The binder covers a surface built from a helix, neighbouring strands and a loop. The helix presents K29 and R32, followed by the acidic D33, E39, E40 and E41. Its L35 and A36 form a nonpolar patch with the strand residues I44 and L68, and beyond N46 a loop runs from S48 to P52. The target is a DUF370 domain-containing protein from Eubacteriales, and the binder is an antibody Fv.Target sequence: MFLHIGGDVVVPIKNVIAIMDLESTTLSKDTRDFLAIAEEEGFIENISDDIPKSFIITEIDKKSKIYLSPISSTTLQKRSGFIDGISNVK

Starting design: VH: EVQLVESGGGLVQPGGSLRLSCAASGFKSDRAYMNWVRQAPGKGLEWVGQIEIFGKTSTTHYAESVKGRFTISRDDSKNSLYLQMNSLKTEDTAVYYCARANPFQPGRFDYWGQGTTVTVSS VL: DIVMTQTPLSLSVTPGQPASISCKSSQSLEDEAGVTKLNWVLQKPGQSPQRLIYEVSDRASGVPDRFSGSGSGTDFTLKISRVEAEDVGVYYCMQGLEGFTFGQGTKLEIK

Predicted structure:
């Protein structure tokens, strides 16, 4: 079962660790530091030319990857049916 | 590996124009904060301007000393950044560096080029 | 305009000894989110500038833990616990609150 996260990109739902909201005006320092380090280490993949609304943390074959998606975290959570740990976090 | 290579420096007379290039490799320039920083001979660092690149959109900011004379632009097909310098003054004589800032922290200049030298003769 | 003032402008240190560099801003560097926009950059002799410390105290990747940053408000400090020969160069503080402004630089030399 796959989740479409924008553009031509799909990921297996079983590999999705978290779906997080990405609003530049509301990001905490801890979130910005995490994303900055992830960018520096080459873990971030930009899906489209649009301004991202969410980021998706995945693990595939013991390799972590973070996708920047133009699709809102709320929409992705609805599409995935992946609600347990993510739907309880704002 | 991330690499930034500046070019286009040279000797120019006051009132003249020059265009510097910053060729990027090892990352896509469609998502970056890109900066120009200069250093006059024997002097410290001076920020010149920044372009925030995100897909097809971009926003530029400039130091007051260059506002209205310098313009930052990009060419995604060549993964390149440009600094167009007009109405040059002798005080614009410097080594010009391009620098990539982290897209989540625009003051975090993670990568710097080797610089290109601009001399404005008096 | 935010003015950044570094002291000392030159520093000569015996290898293995500590070094301390002060940076003062003309106004608070704290933004609306409570983040302090003070960074440090190193320029080694004959080289381009390189990353060092971000947001007062966050070491850039690959920077040894003998480098530490501290401070708040308008007063900031860069410390090197044990200076090594490879640490020679000019250290710049930089504000990132309104555009970017560098201090004058502090030249570190080995005795």
């Amino acid at each position: 079962m796959f989740l479409h996260i924008g553009g031509d990109v799909v990921v297996p739902i079983k590999n999705v660790i978290a779906i997080m909201d990405l609003e530049s005006t509301t990001l905490s320092k801890d979130t910005r530091d995490f994303l900055a380090i992830a960018e520096e280490e080459g873990f971030i993949e930009n899906i489209s030319d649009d301004i991202p609304k969410s980021f998706i943390i995945t693990e595939i074959d013991k390799k972590s990857k973070i996708y920047l998606s133009p699709i809102s975290s709320t929409t992705l959570q609805k599409r995935s049916g992946f609600i347990d740990g993510i739907s309880n976090v704002k | 590996e991330v690499q930034l290579v500046e070019s286009g420096g040279g000797l120019v007379q006051p009132g003249g124009s020059l265009r510097l290039s910053c060729a990027a490799s090892g990352f896509k320039s469609d998502r970056a904060y890109m900066n120009w920083v200069r250093q006059a001979p024997g002097k410290g660092l001076e920020w010149v301007g920044q372009i925030e690149i995100f897909g097809k959109t971009s926003t530029t900011h400039y130091a007051e000393s260059v506002k209205g004379r310098f313009t930052i632009s990009r060419d995604d097909s060549k993964n390149s950044l440009y600094l167009q310098m007009n109405s040059l003054k002798t005080e614009d004589t410097a080594v010009y560096y391009c620098a990539r800032a982290n897209p989540f922290q625009p003051g975090r200049f993670d990568y710097w080029g080797q610089g290109t030298t601009v001399t404005v003769s008096s | 305009d935010i003015v950044m003032t570094q002291t000392p402008l030159s520093l000569s240190v015996t290898p293995g000894q500590p070094a301390s560099i002060s940076c003062k801003s003309s106004q608070s560097l704290e933004d609306e989110a409570g983040v302090t926009k003070l960074n440090w950059v190193l320029q080694k002799p004959g080289q381009s500038p390189q990353r060092l410390i971000y947001e007062v105290s966050d070491r850039a990747s690959g920077v040894p833990d003998r480098f530490s940053g501290s401070g708040s408000g308008t007063d900031f400090t860069l410390k090197i616990s044990r200076v090594e020969a490879e640490d020679v160069g000019v250290y710049y503080c930089m504000q990132g609150l309104e555009g970017f402004t560098f201090g004058q630089g502090t030249k570190l030399e080995i005795k």

Binder residues carry H: for the heavy chain or L: for the light chain, target residues have no prefix, and numbering is sequential along each chain. All structures and binding outcomes here are computed predictions, not laboratory measurements. Each trial modifies the current lead, initially the starting design, and is compared with it.

Trial 1 pairs H:F104Y with L:D58L, and given these replacements, binding is expected to be diminished. In the current lead, H:F104 of CDR-H3 rests against L35, A36, E39, I44 and L68, while L:D58 of CDR-L2 forms a salt bridge with K29. The variant cannot be placed reliably on the target. A hydroxyl may be unwelcome in the nonpolar patch, but the two effects cannot be separated.

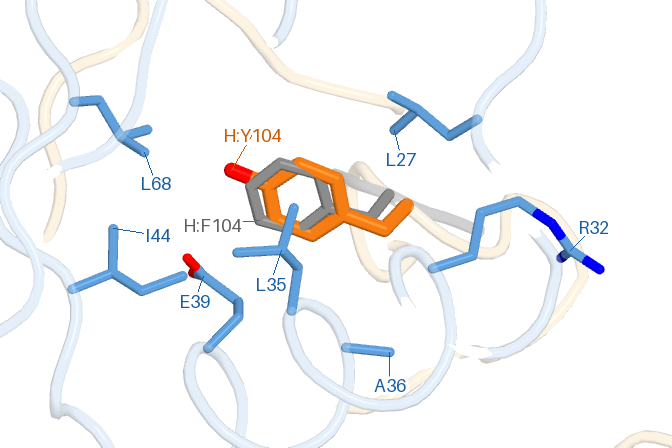
H:F104Y near L35, A36, I44 and L68, with the old side chain gray, the new one orange and target residues blue. These views use one predicted model apiece and draw its polar contacts as dashes; the text follows the consensus of the predictions, so the two can differ.

In trial 2, the predicted effect of L:V35Q on binding is detrimental. The CDR-L1 valine lies against R32, and no dependable binding geometry emerges with glutamine. A compact nonpolar group may suit the arginine's aliphatic stem better than a longer, polar one.

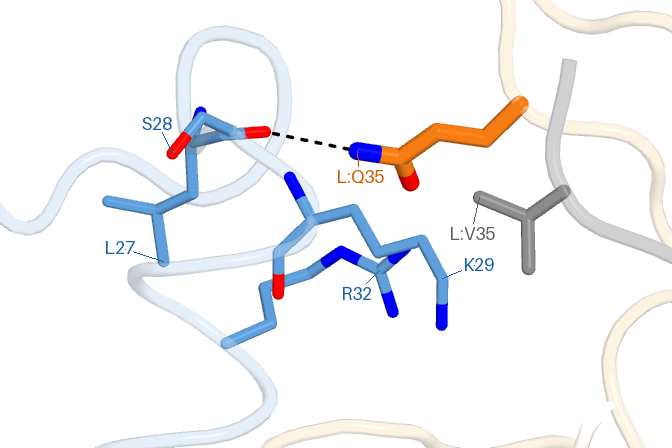
L:V35Q beside K29 and R32.

Taken alone, H:D110Q in trial 3 may well make the modelled binding tighter. The CDR-H3 aspartate sits near the like-charged E40, whereas glutamine touches that glutamate and hydrogen-bonds to it. H:N102 also gains a hydrogen bond to E39. Exchanging repulsion for a neutral donor probably explains the gain, and this variant becomes the current lead.

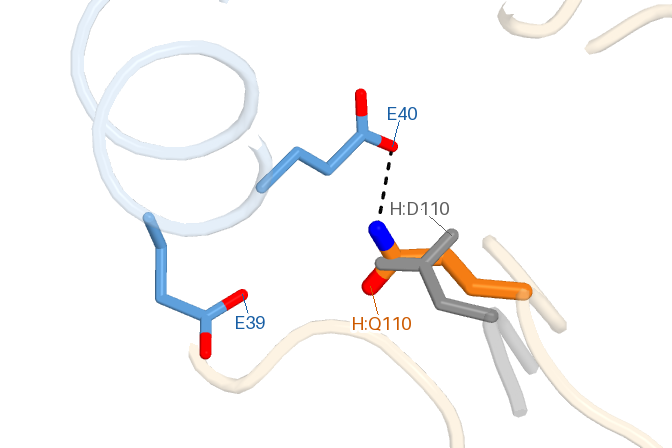
H:D110Q beside E39 and E40.

In the presence of H:F104I, trial 4, predicted binding appears greatly diminished. The phenyl ring contacts L35, A36, E39 and L68, but with isoleucine the complex is too uncertain to interpret. Hydrophobicity alone seems insufficient, perhaps because a shorter, branched side chain cannot span the patch.

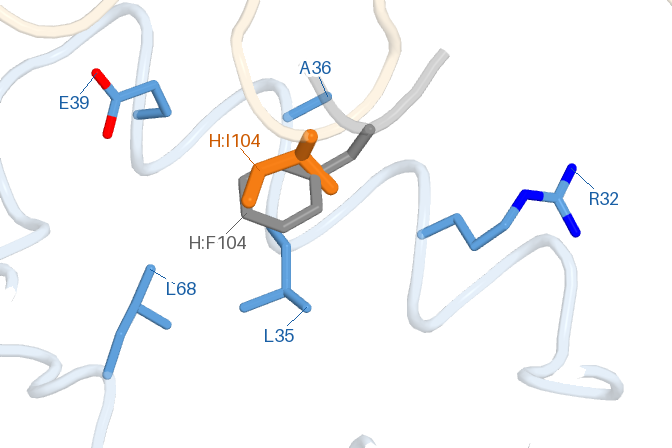
H:F104I among L35, A36, E39 and L68.

Adding L:D58Y in trial 5 should leave computed binding about the same. The aspartate pairs with K29 but also lies near the acidic D33, and tyrosine finds no lasting partner. The binder shifts, and L:E55 loses its salt bridge to R32 while H:Q110 gains a hydrogen bond to E39. These changes may offset one another. The replacement is not kept.

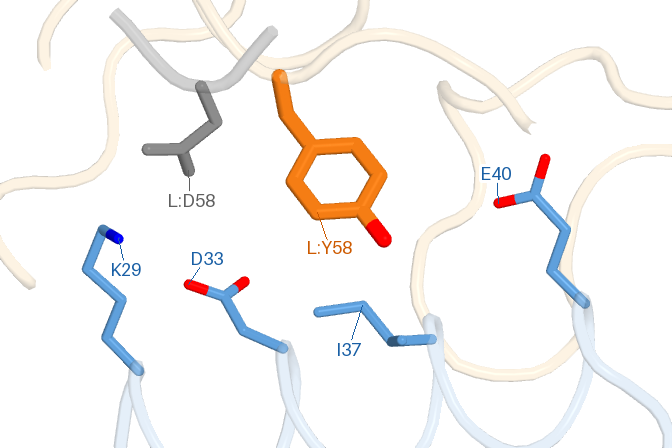
L:D58Y with K29, D33, I37 and E40.

Given H:R100Y and H:N102D in trial 6, much weaker binding is expected. Both original CDR-H3 residues engage E39, the arginine through a salt bridge and the asparagine through a hydrogen bond. H:N102 also bonds to the backbone of A36. The variant has no trustworthy placement. Removing a positive charge and adding a negative one beside E39 is a plausible cause, though neither replacement is tested separately.

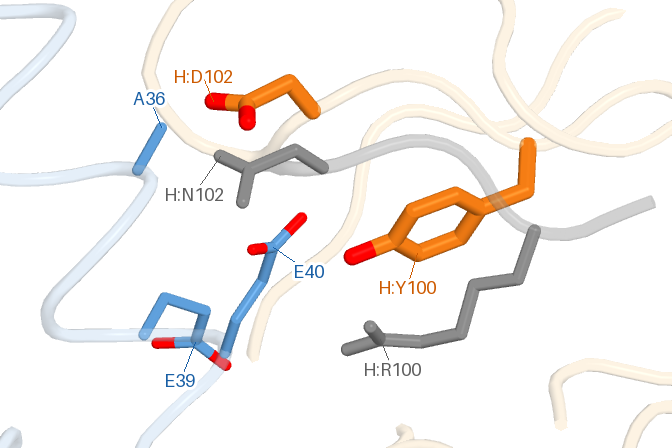
H:R100Y and H:N102D near A36, E39 and E40.

In trial 7, the computed effect of L:S61T is neutral. The CDR-L2 serine only grazes E41, while threonine lies against both E40 and E41 and hydrogen-bonds to them. The added contacts do not explain the unchanged outcome, and the current lead keeps serine.

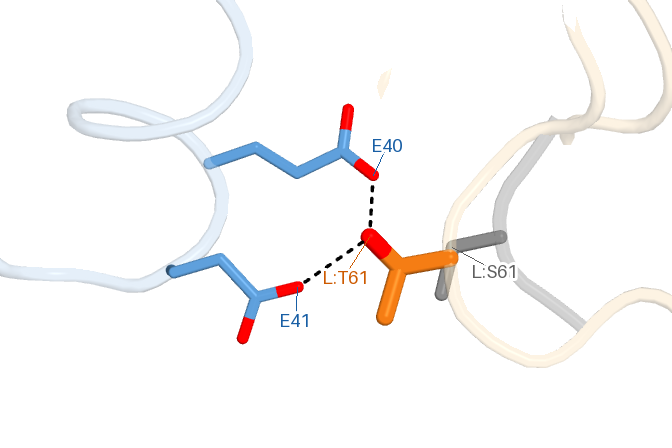
L:S61T beside E40 and E41.

On its own, H:F104M in trial 8 is predicted to make binding far less tight. The ring's fit against L35, A36, E39 and L68 gives way to an unresolved arrangement. Methionine is long and nonpolar but flexible, which suggests that the flat, rigid shape of phenylalanine matters.

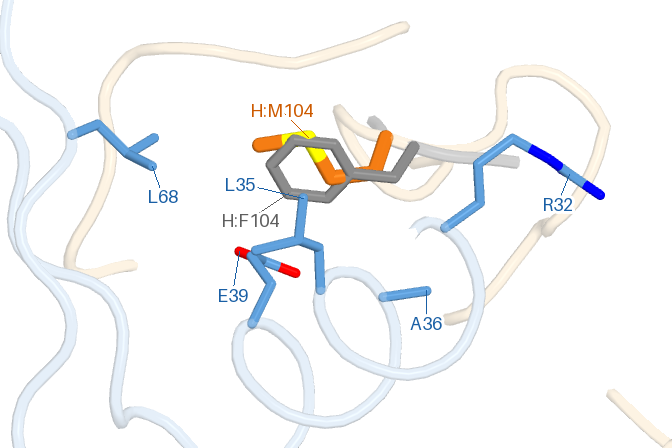
H:F104M among L35, A36, E39 and L68.

With H:Q105R present in trial 9, modelled binding appears sharply diminished. This CDR-H3 glutamine hydrogen-bonds to D33 and touches A36. Arginine could in principle pair with D33, but it would also bring positive charge near K29 and R32. That repulsion is only an inference, since the variant yields no reliable complex.

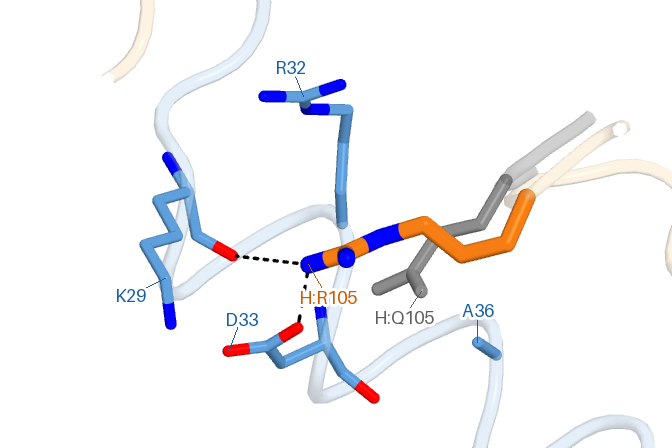
H:Q105R near K29, R32, D33 and A36.

Adding H:F104L and H:R108K in trial 10 should, by prediction, make binding weaker. Leucine still touches L35 and makes a backbone hydrogen bond to R32, but gives up the ring's contacts with A36, E39 and L68. Further along CDR-H3, lysine retains neither the arginine's salt bridge to E40 nor its contact with A36. The binder also moves, and either replacement could be responsible.

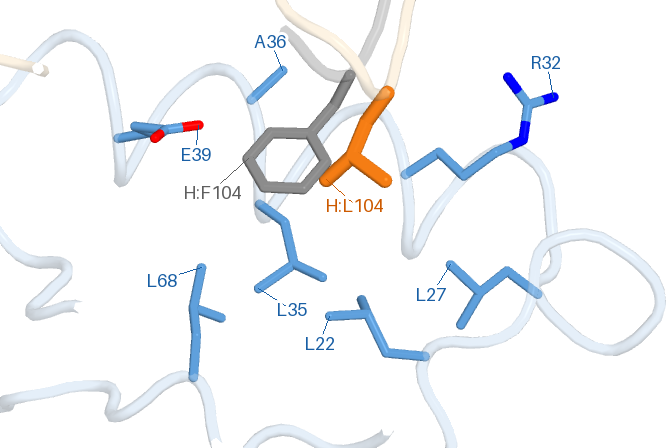
H:F104L with R32, L35, A36, E39 and L68.

Given H:T57R and H:Q105Y in trial 11, binding is expected to be greatly improved. In CDR-H2, threonine has no stable partner, whereas the longer arginine reaches the backbone of D49. Tyrosine preserves the glutamine's hydrogen bond to D33 and contact with A36, and also lies against R32. The binder settles differently, with H:K28 pairing with E41 and H:S29 bonding to E39, while H:R108 lets go of A36 and E40. The gain cannot be assigned to one replacement, and both enter the current lead.

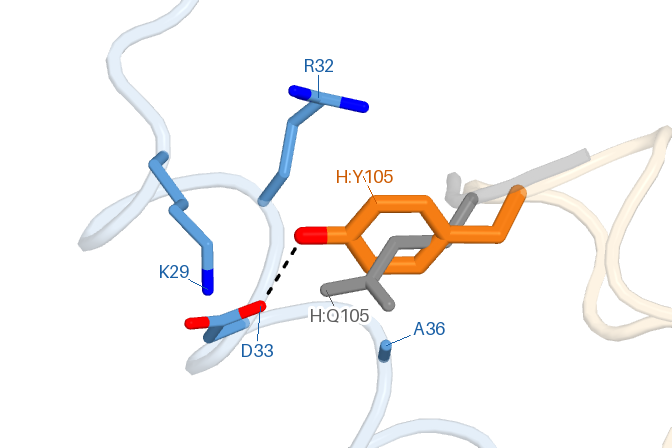
H:Q105Y near K29, R32, D33 and A36.

In trial 12, the predicted effect of H:P103Y is favorable. The CDR-H3 proline rests on E39, which tyrosine merely brushes, so direct contact does not account for the result. The benefit may be indirect: H:R31 of CDR-H1 gains hydrogen bonds to N46 and the backbone of I44, although H:K28 loses its salt bridge. The replacement is carried forward.

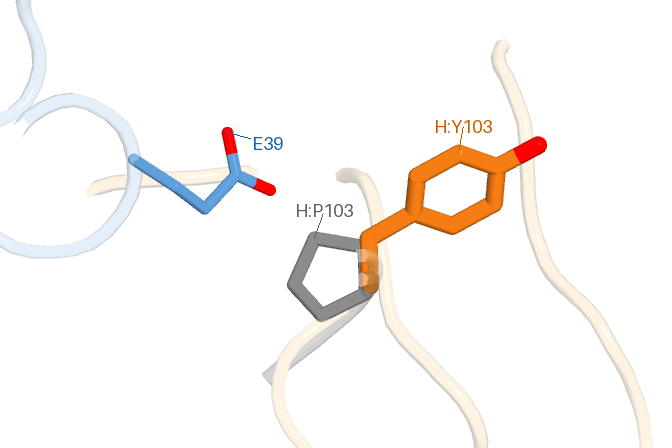
H:P103Y beside E39.

Taken alone, the H:K56S variant of trial 13 is predicted to bind about as tightly as the current lead. Both residues make a backbone hydrogen bond from CDR-H2 to D49, and serine trades the lysine's packing there for a further hydrogen bond. The positive charge seems dispensable, but with no gain the lysine stays.

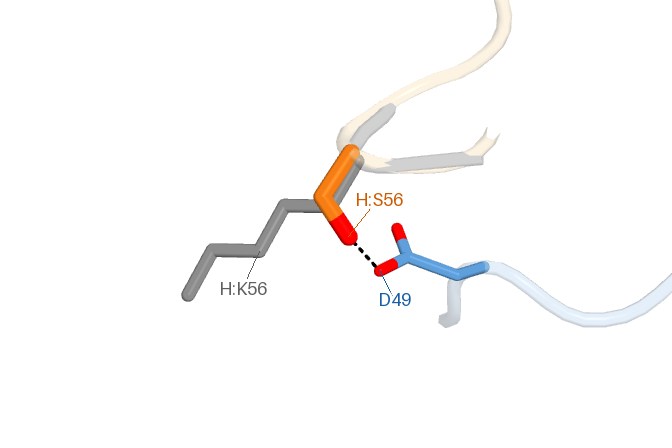
H:K56S beside D49.

In the presence of H:F54V, trial 14, computed binding appears diminished. This CDR-H2 phenylalanine spreads across N46, D49, P52 and L68, whereas valine only skims N46 and D49. H:R31 also loses its bond to the I44 backbone. Valine is probably too small to fill the space between loop and strands.

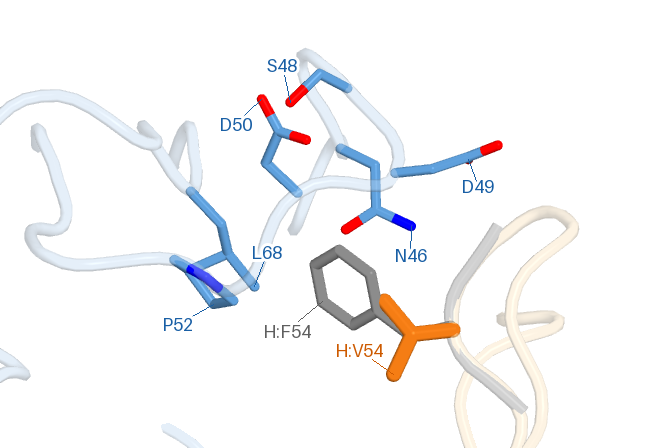
H:F54V among N46, D49, P52 and L68.

Adding H:F54K and H:Y105R in trial 15 is expected to make binding much weaker. Lysine keeps only a faint contact with D49 in place of the ring's broad packing. Arginine turns the tyrosine's hydrogen bond with D33 into a salt bridge, but sits close to the positive K29 and R32. The binder shifts, and H:R31 loses its salt bridge to E39 and its hold on I44. Lost packing and repulsion may both contribute.

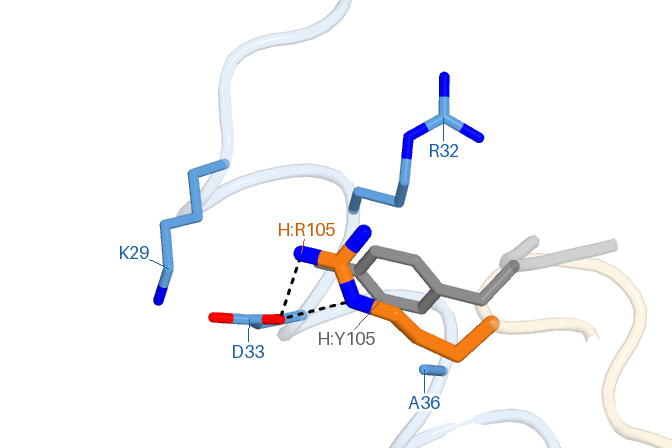
H:Y105R near K29, R32, D33 and A36.

Given H:K56S and H:Y105Q in trial 16, predicted binding is essentially unaltered. Serine again hydrogen-bonds to D49, and glutamine keeps the contacts with D33 and A36 while giving up the one with R32. Since H:K56S is neutral alone, tyrosine seems unnecessary in this background. That hints at a role for H:T57R in trial 11, although no variant isolates it. The current lead is unchanged.

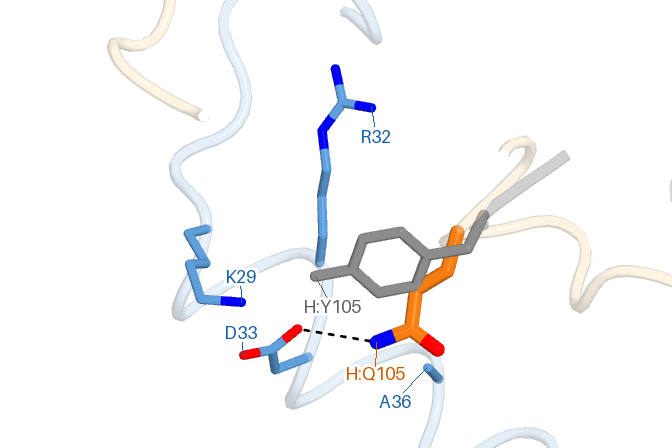
H:Y105Q near K29, R32, D33 and A36.

The best design overall comes from trial 12 and carries H:T57R, H:P103Y, H:Q105Y and H:D110Q. Its interface is modelled with confidence, and it is predicted to bind far better than the starting design.

Final design: VH: EVQLVESGGGLVQPGGSLRLSCAASGFKSDRAYMNWVRQAPGKGLEWVGQIEIFGKRSTTHYAESVKGRFTISRDDSKNSLYLQMNSLKTEDTAVYYCARANYFYPGRFQYWGQGTTVTVSS VL: DIVMTQTPLSLSVTPGQPASISCKSSQSLEDEAGVTKLNWVLQKPGQSPQRLIYEVSDRASGVPDRFSGSGSGTDFTLKISRVEAEDVGVYYCMQGLEGFTFGQGTKLEIK

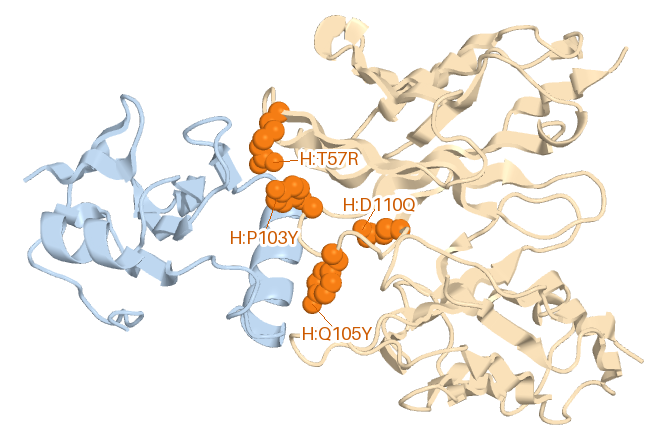
The whole final complex, with the target pale blue, the binder pale orange and side chains that differ from the start as orange spheres.

The predictions favor an interface carried mainly by the heavy chain, with one phenyl ring, H:F104, on the patch around L35, A36 and L68, and another, H:F54, beside N46 and P52. Around them, the acidic E39, E40 and D49 suit hydrogen-bond donors or positive side chains, as supplied by H:R31, H:R57, H:N102 and H:Q110. Position H:105 prefers a neutral donor to D33, either tyrosine or glutamine, and tyrosine is favored over proline at H:103. In the light chain, valine fares better than glutamine at L:35. The things to avoid are aliphatic substitutes for either phenylalanine, negative charge facing E39 or E40, and arginine at H:105, close to K29 and R32.